# Designing an antibody Fv against a mannitol phosphotransferase component

The target was the bacterial mannitol-specific phosphotransferase enzyme IIA component.

Target sequence: MSEILSRETIRLGLTATDKTDAITQCGSLLVAVGAVTQPYADAMFEREHQVPTYLGEGVAIPHGTNESREHIQRTCLGFLQFPGGVDWDGERVFVCIPIASRGEEHVEILGELAEVLMDPDAAAQLRTTTDPDDVLRLLGAFGKEN

Starting heavy (HC) and light (LC) variable domains, each numbered sequentially: VH: QVQLVQSGAEVKKPGSSVKVSCKASGGFFLFSHISWVRQAPGQGLEWMGSIFPFNGKTNYAQKFQGRVTITADESTSTAYMELSSLRSEDTAVYYCARLIYDDNEHWGQGTLVTVSS VL: DIQMTQSPSSVSASVGDRVTITCRASQGVDYYLNWYQQKPGKAPKLLIYAAKVLQSGVPSRFSGSGSGTDFTLTISSLQPEDFATYYCQQLYKLATFGQGTKVEIK

Modelled complex:
């Protein structure tokens, strides 16, 4: 199984000035690792205005519009942690998990994320950890050894 | 293949309650935002409230606060809207609408609720 | 609740006409603005979200513009299937529909 979350896509201890900046950082990460091209990253702002991607437990899952799927090069998750929090329409977001997914993989990704985020202790650790290995362990369904 | 199937039409007396169901198929129910919208005969659309099943968070329009309860049952992929203390002005078609991650907004077929003495 | 005021309440137009519908919010709603089309006896259909983004499968003759408090839906060349009632909806705080604009054949 291809690795969709790796150390390459984990960034801890970040800061963002606002929601737009946080989504920009998410899109830039996915572009930088070659998972998407710029039109996908641009579409993430449009998608956020359709329905906010905040899930609860301080987590958002920024992703592009349906029309932008052609700009995904490979399935990929990022993990961007903002320990100081980011204002998200009156909520506070501490973790963004940007999603690039094609085909039927997106249903599996959402199911695995739901299982992890429904555990308040796991969600709290993701918001506060300084160790990327904790992220890989807690989100182990998306990664594989090395 | 995303579908929303609502329960059938109902005739109710003033002062009673109605509970309309909205069964979803396809997509991932927990991450679906489900809204309830009604339309009285010859009138415009009126948003009543919504639920996000993942965290159970509900929002209600001020007009319906205290009379409407929206719930979701993940095990059956079904959302419910219950409206209490019915009056004749509550006669309307009630729609559920669902927005799913990576898909279009989908609407149920509508449920006519008639309130008459 | 945020109030949404649509104008005009109705438009009488011919096939090929350019039709413009406006929507004003009682306070700023950023881009949190949808446009819907509804035909008699049918559920509403989403045309535009985020003020300007066409929903998949919607013809390019439909366009949306605006942000904040003032929004416009434009049909560049009206087609027979476009005779319907159109609603705006804000989603910035809760949700609120405008009163609707009926587009009918002249």
């Amino acid at each position: 199984m291809s690795e969709i979350l790796s150390r390459e896509t984990i960034r801890l201890g970040l800061t963002a000035t606002d929601k737009t900046d946080a989504i920009t950082q998410c899109g830039s990460l996915l572009v930088a690792v070659g998972a998407v091209t710029q039109p996908y990253a641009d579409a993430m702002f449009e998608r956020e205005h359709q329905v906010p991607t905040y899930l609860g437990e301080g987590v958002a899952i920024p992703h592009g519009t349906n029309e932008s799927r052609e700009h995904i090069q490979r399935t990929c998750l990022g993990f961007l942690q903002f320990p100081g929090g980011v204002d998200w329409d009156g909520e506070r977001v501490f973790v963004c998990i940007p999603i690039a997914s094609r085909g039927e993989e997106h249903v599996e990704i959402l199911g695995e994320l739901a299982e992890v985020l429904m555990d308040p202790d796991a969600a709290a650790q993701l918001r506060t950890t300084t160790d990327p290995d904790d992220v890989l362990r807690l989100l182990g369904a998306f990664g594989k050894e090395n | 293949q995303v579908q929303l199937v609502q329960s059938g039409a109902e005739v109710k007396k003033p002062g009673s309650s109605v509970k309309v169901s909205c069964k979803a198929s396809g997509g991932f129910f927990l991450f679906s935002h489900i809204s309830w919208v009604r339309q009285a005969p010859g009138q415009g659309l009126e948003w009543m409230g919504s639920i996000f099943p993942f965290n159970g968070k509900t929002n209600y329009a001020q007009k319906f606060q205290g009379r409407v309860t929206i719930t979701a049952d993940e095990s059956t992929s079904t959302a419910y809207m219950e409206l209490s203390s019915l009056r004749s002005e509550d006669t309307a078609v009630y729609y559920c609408a669902r927005l799913i991650y990576d898909d279009n907004e989908h609407w149920g077929q509508g449920t006519l609720v008639t309130v008459s003495s | 609740d945020i109030q949404m005021t649509q104008s005009p309440s109705s438009v009488s137009a011919s096939v090929g006409d350019r039709v413009t519908i406006t929507c004003r919010a009682s306070q700023g709603v950023d881009y949190y603005l949808n446009w819907y089309q509804q035909k008699p006896g049918k559920a509403p259909k989403l045309l535009i979200y985020a003020a300007k983004v066409l929903q998949s499968g919607v013809p390019s003759r439909f366009s949306g513009s605006g942000s904040g408090t003032d929004f416009t839906l434009t049909i560049s060349s009206l087609q027979p299937e476009d005779f319907a009632t159109y609603y705006c909806q804000q989603l910035y705080k809760l949700a609120t529909f405008g009163q609707g604009t009926k587009v009918e054949i002249k």

All structures here were computed, so every effect on binding is a prediction rather than a measurement.

## The light chain and HC CDR3

The first variant carried LC Y31N in CDR1. The starting design had no reliable pose, so Tyr31 had no assignable partner. The substitution seemed to leave predicted affinity lower. The pose remained uncertain, offering no structural explanation.

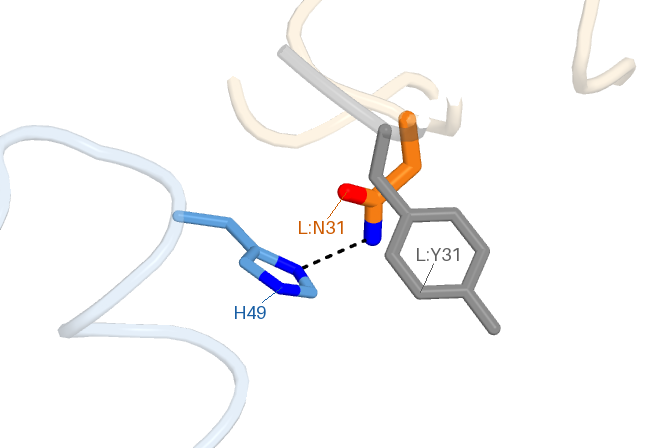
LC Y31N near target His49, with the old side chain gray, the new one orange and target residues blue. Throughout, dashed lines are the polar contacts of just the one model drawn; the text follows the consensus of the predictions, so the two can differ.

HC H33Y/L99H with LC Y49Q altered CDR1, CDR3 and the framework, respectively, at positions whose contacts were likewise unknown. Basically, the combination pushed predicted binding downward. No dependable pose emerged, and the three effects could not be separated.

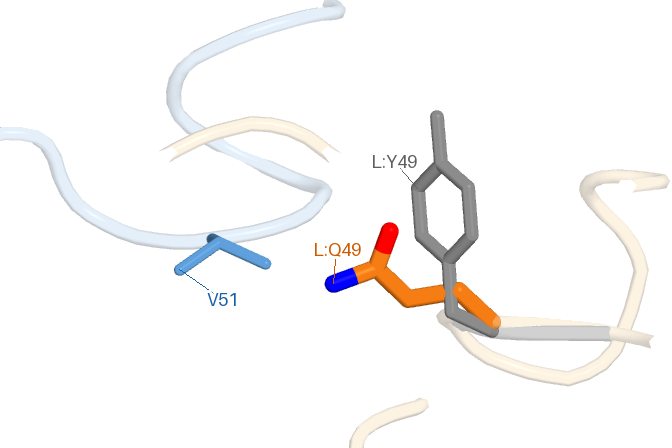
LC Y49Q near target Val51, with the parent overlaid on the variant's pose.

HC N104Y replaced a small CDR3 amide, also without a known partner, with an aromatic ring. Checked in silico, it looked like a downgrade. The binder's placement was still too uncertain to show why.

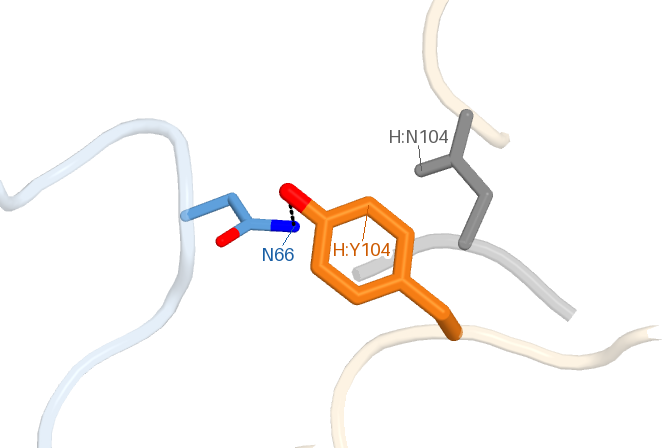
HC N104Y beside target Asn66.

HC D102T removed a negative charge from the same unplaced loop. With it applied, binding was expected to weaken. Again no trustworthy pose appeared, and the starting design remained the parent.

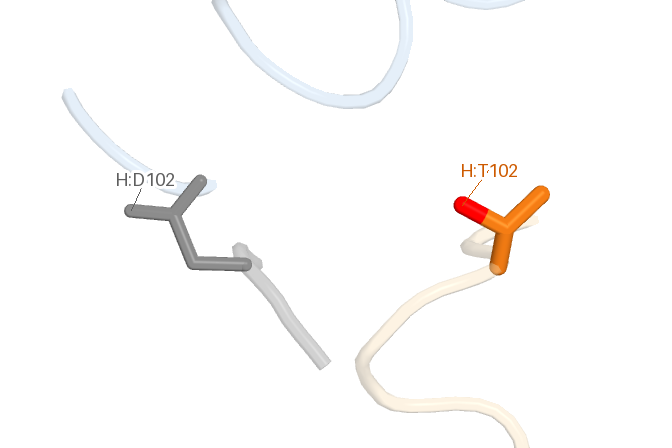
HC D102T, with the parent overlaid on the variant's pose and no target residue close enough to draw.

## HC CDR2

HC G56D put an acidic side chain on a glycine with no assignable contacts. In the computational screen, it was predicted to strengthen binding, and this variant became the parent. The complex now had a credible pose, yet Asp56 made no consistent contact with the target. Glycine is very flexible, so replacing it may have steadied the loop.

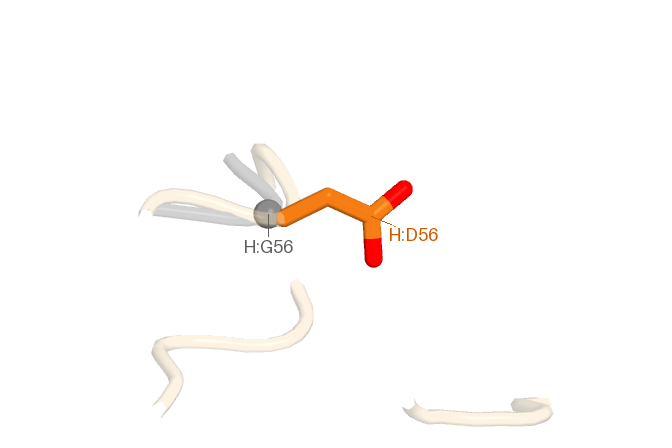
HC G56D, with no target residue close enough to draw.

HC N55S shortened the neighboring residue, which had only grazed target Leu55 and Gly56. On evaluation, it helped predicted binding and was carried forward. Ser55 merely brushed target Leu55. No new contact explained the gain, though a smaller residue may have fitted the loop more comfortably.

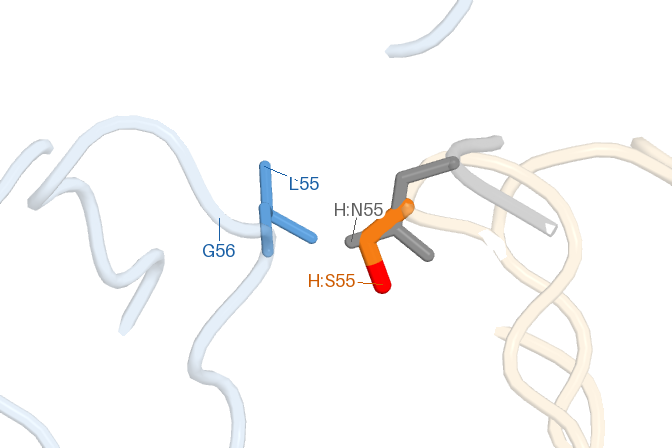
HC N55S beside target Leu55 and Gly56.

## Around target His49 and His63

LC Y31K replaced a tyrosine that, in this parent, rested against His49 on a target helix. It seemed to leave predicted affinity much lower. The model no longer settled on a pose, suggesting that this parent relied on the ring's packing, which a flexible, charged lysine did not reproduce here.

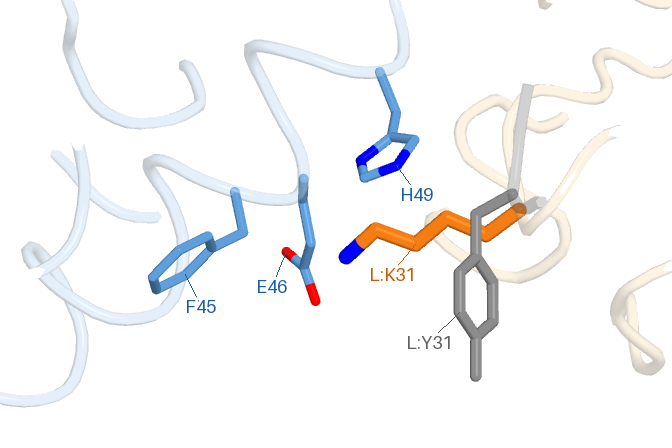
LC Y31K overlaid on the parent's pose, near target Phe45, Glu46 and His49.

HC Y101F removed the hydroxyl from a CDR3 tyrosine that lay against target His106 and Leu110 and hydrogen-bonded to target His63 through the backbone. Basically, it moved predicted binding neither way, and the parent was retained. Phe101 instead contacted target Thr53, Leu55, Ile61 and His63, without the hydrogen bond. One set of contacts apparently compensated for the other.

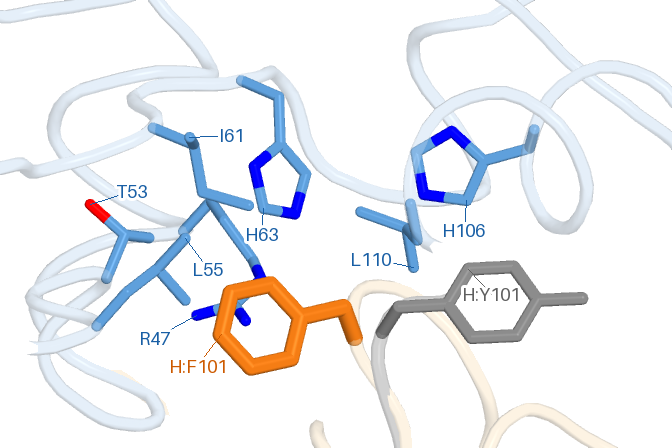
HC Y101F among target Thr53, Leu55, Ile61, His63, His106 and Leu110.

## The hydrophobic face and its surroundings

HC F54I changed a CDR2 ring that covered Ala114, Leu117 and Met118 on a target helix. In silico, it looked like a major downgrade, and the pose became unreliable. Isoleucine is also hydrophobic, but its shorter, branched side chain probably could not span all three residues.

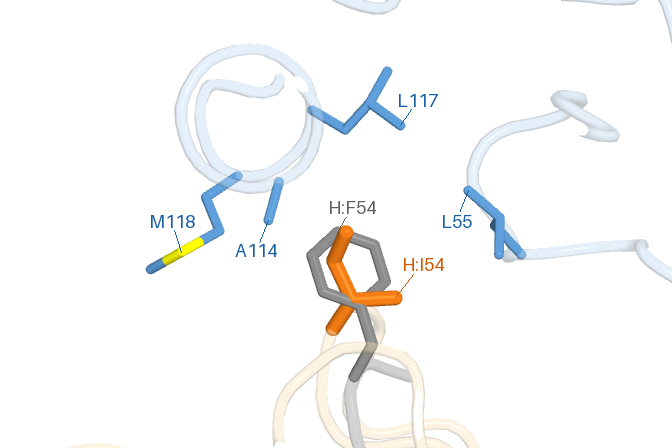
HC F54I near target Leu55, Ala114, Leu117 and Met118.

HC F28S/F52L/Y101F changed three aromatic residues. Phe28 in CDR1 had lain across target Leu110, Gly111 and Ala114, Phe52 in CDR2 had met target Leu55, and Tyr101 had contacted target His63, His106 and Leu110. With these applied, binding was expected to weaken sharply. No reliable pose survived. Because Y101F alone had been neutral, suspicion fell on the two lost rings, although their shares were unresolved.

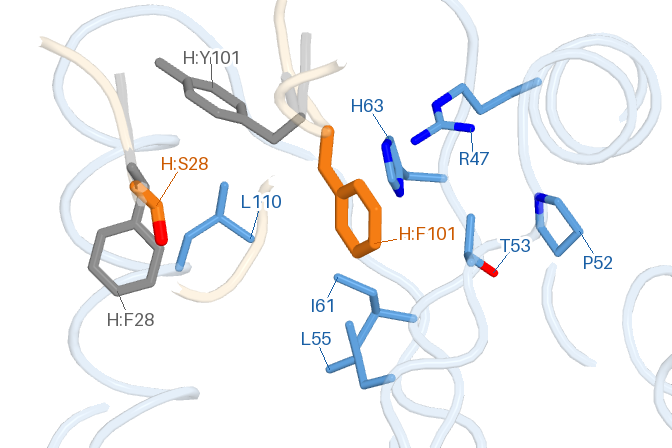
HC Y101F and F28S, with target residues including Leu55, Ile61, His63 and Leu110.

HC F52L was then tested alone, replacing the ring that met Leu55 in a target loop. The screen predicted weaker binding. Leu52 still reached target Leu55, presumably with less buried surface. The loss was milder than in the triple variant, implying that F52L did not account for all of that decline.

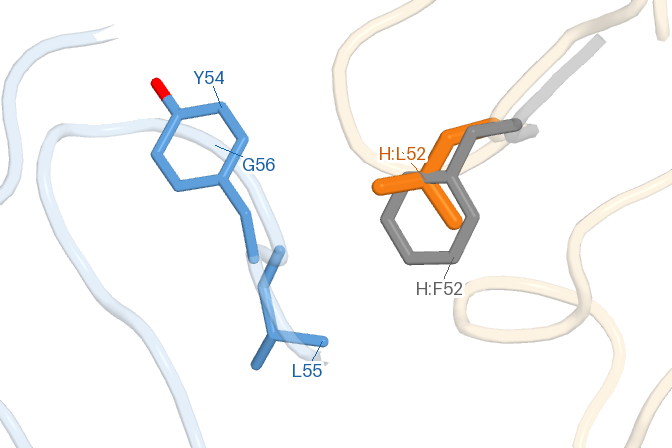
HC F52L beside target Tyr54, Leu55 and Gly56.

LC Y31H exchanged the tyrosine against target His49 for a smaller ring. On evaluation, it neither helped nor hurt predicted binding, and it was not kept. His31 preserved the contact, suggesting that a flat ring was sufficient in this parent.

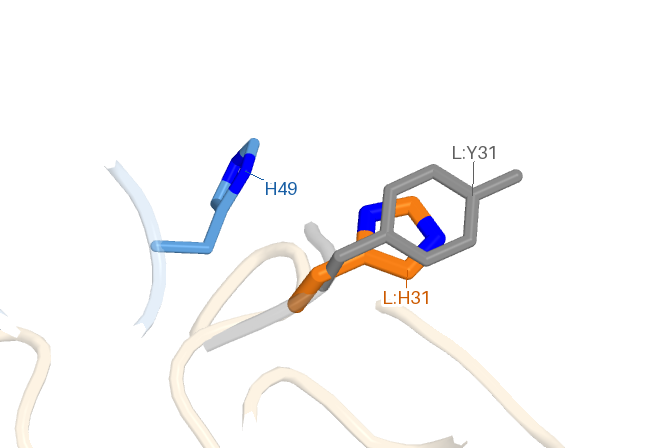
LC Y31H beside target His49.

HC F28Y added a hydroxyl to the ring lying over target Leu110, Gly111 and Ala114. It seemed to leave predicted affinity far lower. Tyr28 kept the latter two contacts but lost Leu110, while HC Phe54 picked up target Leu55. A glycine in a helix lets a ring lie very close, and the extra polar group may have disturbed that snug fit.

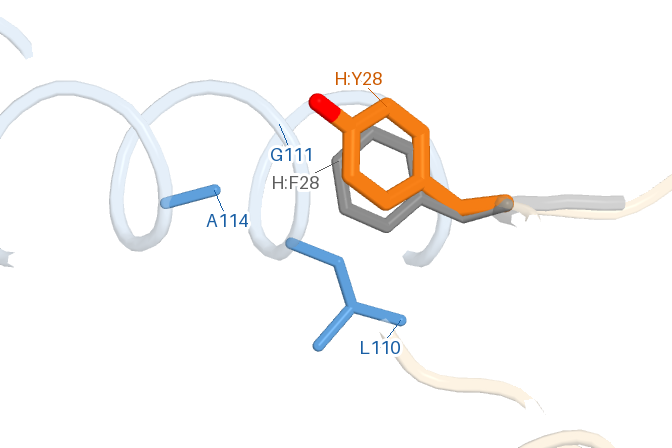
HC F28Y against target Leu110, Gly111 and Ala114.

HC F31R/F54T/L99D made three hydrophobic residues charged or polar. Phe31 in CDR1 had contacted target Leu55, Leu110 and Ala114; Phe54, target Ala114, Leu117 and Met118; and Leu99 in CDR3, target Gln50 and Val51. Basically, the set pushed predicted binding steeply downward, leaving no dependable pose. Burying such polar groups against a largely nonpolar surface was probably costly, though no single substitution could be blamed.

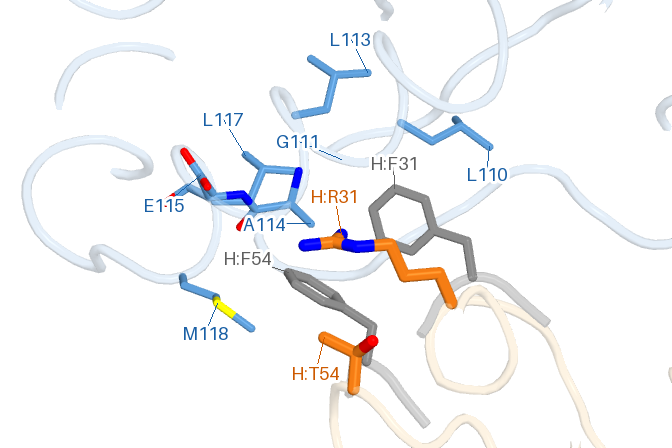
HC F31R and F54T overlaid on the parent's pose, near target Leu110, Ala114, Leu117 and Met118.

## HC CDR3 together with LC CDR1

HC I100E/Y101F was combined with LC Y31K. In the parent, HC Ile100 had no consistent partner, HC Tyr101 met target His63, His106 and Leu110, and LC Tyr31 rested on target His49. Checked in silico, the combination looked like a major upgrade, and it became the parent.

HC Glu100 only grazed target Arg47. HC Phe101 made backbone hydrogen bonds to target Arg47 and His63 and nestled among target Ile61, His63, Ile99, His106 and Leu110. LC Lys31 lay against target His49. HC Asp102 and Asn104 also gained contacts with target Asn66, the latter through a hydrogen bond.

On their own, Y101F had been neutral and Y31K strongly unfavorable, so their effects evidently depended on context. Glu100 may have helped reseat CDR3 or offset the lysine's charge, but I100E was never tested alone.

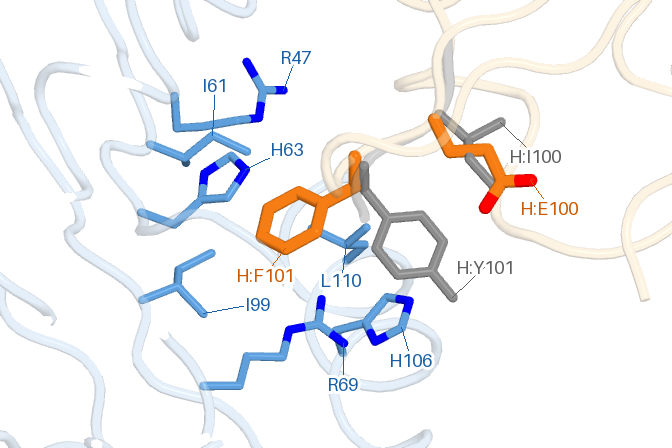
HC Y101F and I100E among target Arg47, Ile61, His63, Arg69, Ile99, His106 and Leu110.

## What the target wants

The best design combined HC N55S/G56D/I100E/Y101F with LC Y31K. It had a confidently modeled interface and was predicted to bind far better than the start.

Final sequences: VH: QVQLVQSGAEVKKPGSSVKVSCKASGGFFLFSHISWVRQAPGQGLEWMGSIFPFSDKTNYAQKFQGRVTITADESTSTAYMELSSLRSEDTAVYYCARLEFDDNEHWGQGTLVTVSS VL: DIQMTQSPSSVSASVGDRVTITCRASQGVDKYLNWYQQKPGKAPKLLIYAAKVLQSGVPSRFSGSGSGTDFTLTISSLQPEDFATYYCQQLYKLATFGQGTKVEIK

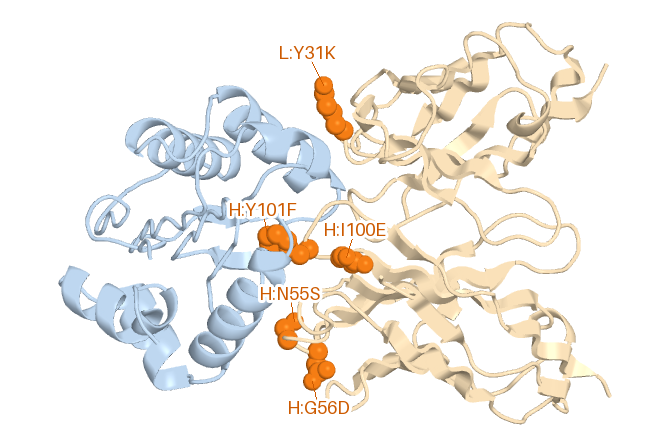
The final complex, with the target pale blue, the binder pale orange and side chains that differ from the start as orange spheres.

The predictions favored phenylalanines at HC 28, 52 and 54, covering target Leu55 and the helical face from Leu110 to Met118. HC Phe31 shared that surface, and HC Leu99 met target Gln50 and Val51, though neither was changed alone. HC 101 suited an aromatic ring beside target His63, while the favored Ser55 and Asp56 in HC CDR2 seemed to act indirectly.

Polar contacts bordered this core in the final model. HC Lys57 and Asp102 formed salt bridges with target Glu91 and Arg69, respectively, and HC Asp103 and Asn104 hydrogen-bonded to target Asn66. LC Asp30, Lys31 and Tyr32 gathered around target His49, with Tyr32 also hydrogen-bonding to target Lys19.

The predictions argued against trading the core rings for aliphatic or polar side chains, or even adding a hydroxyl at HC 28. At LC 31, they favored keeping tyrosine or histidine unless lysine came together with HC I100E/Y101F.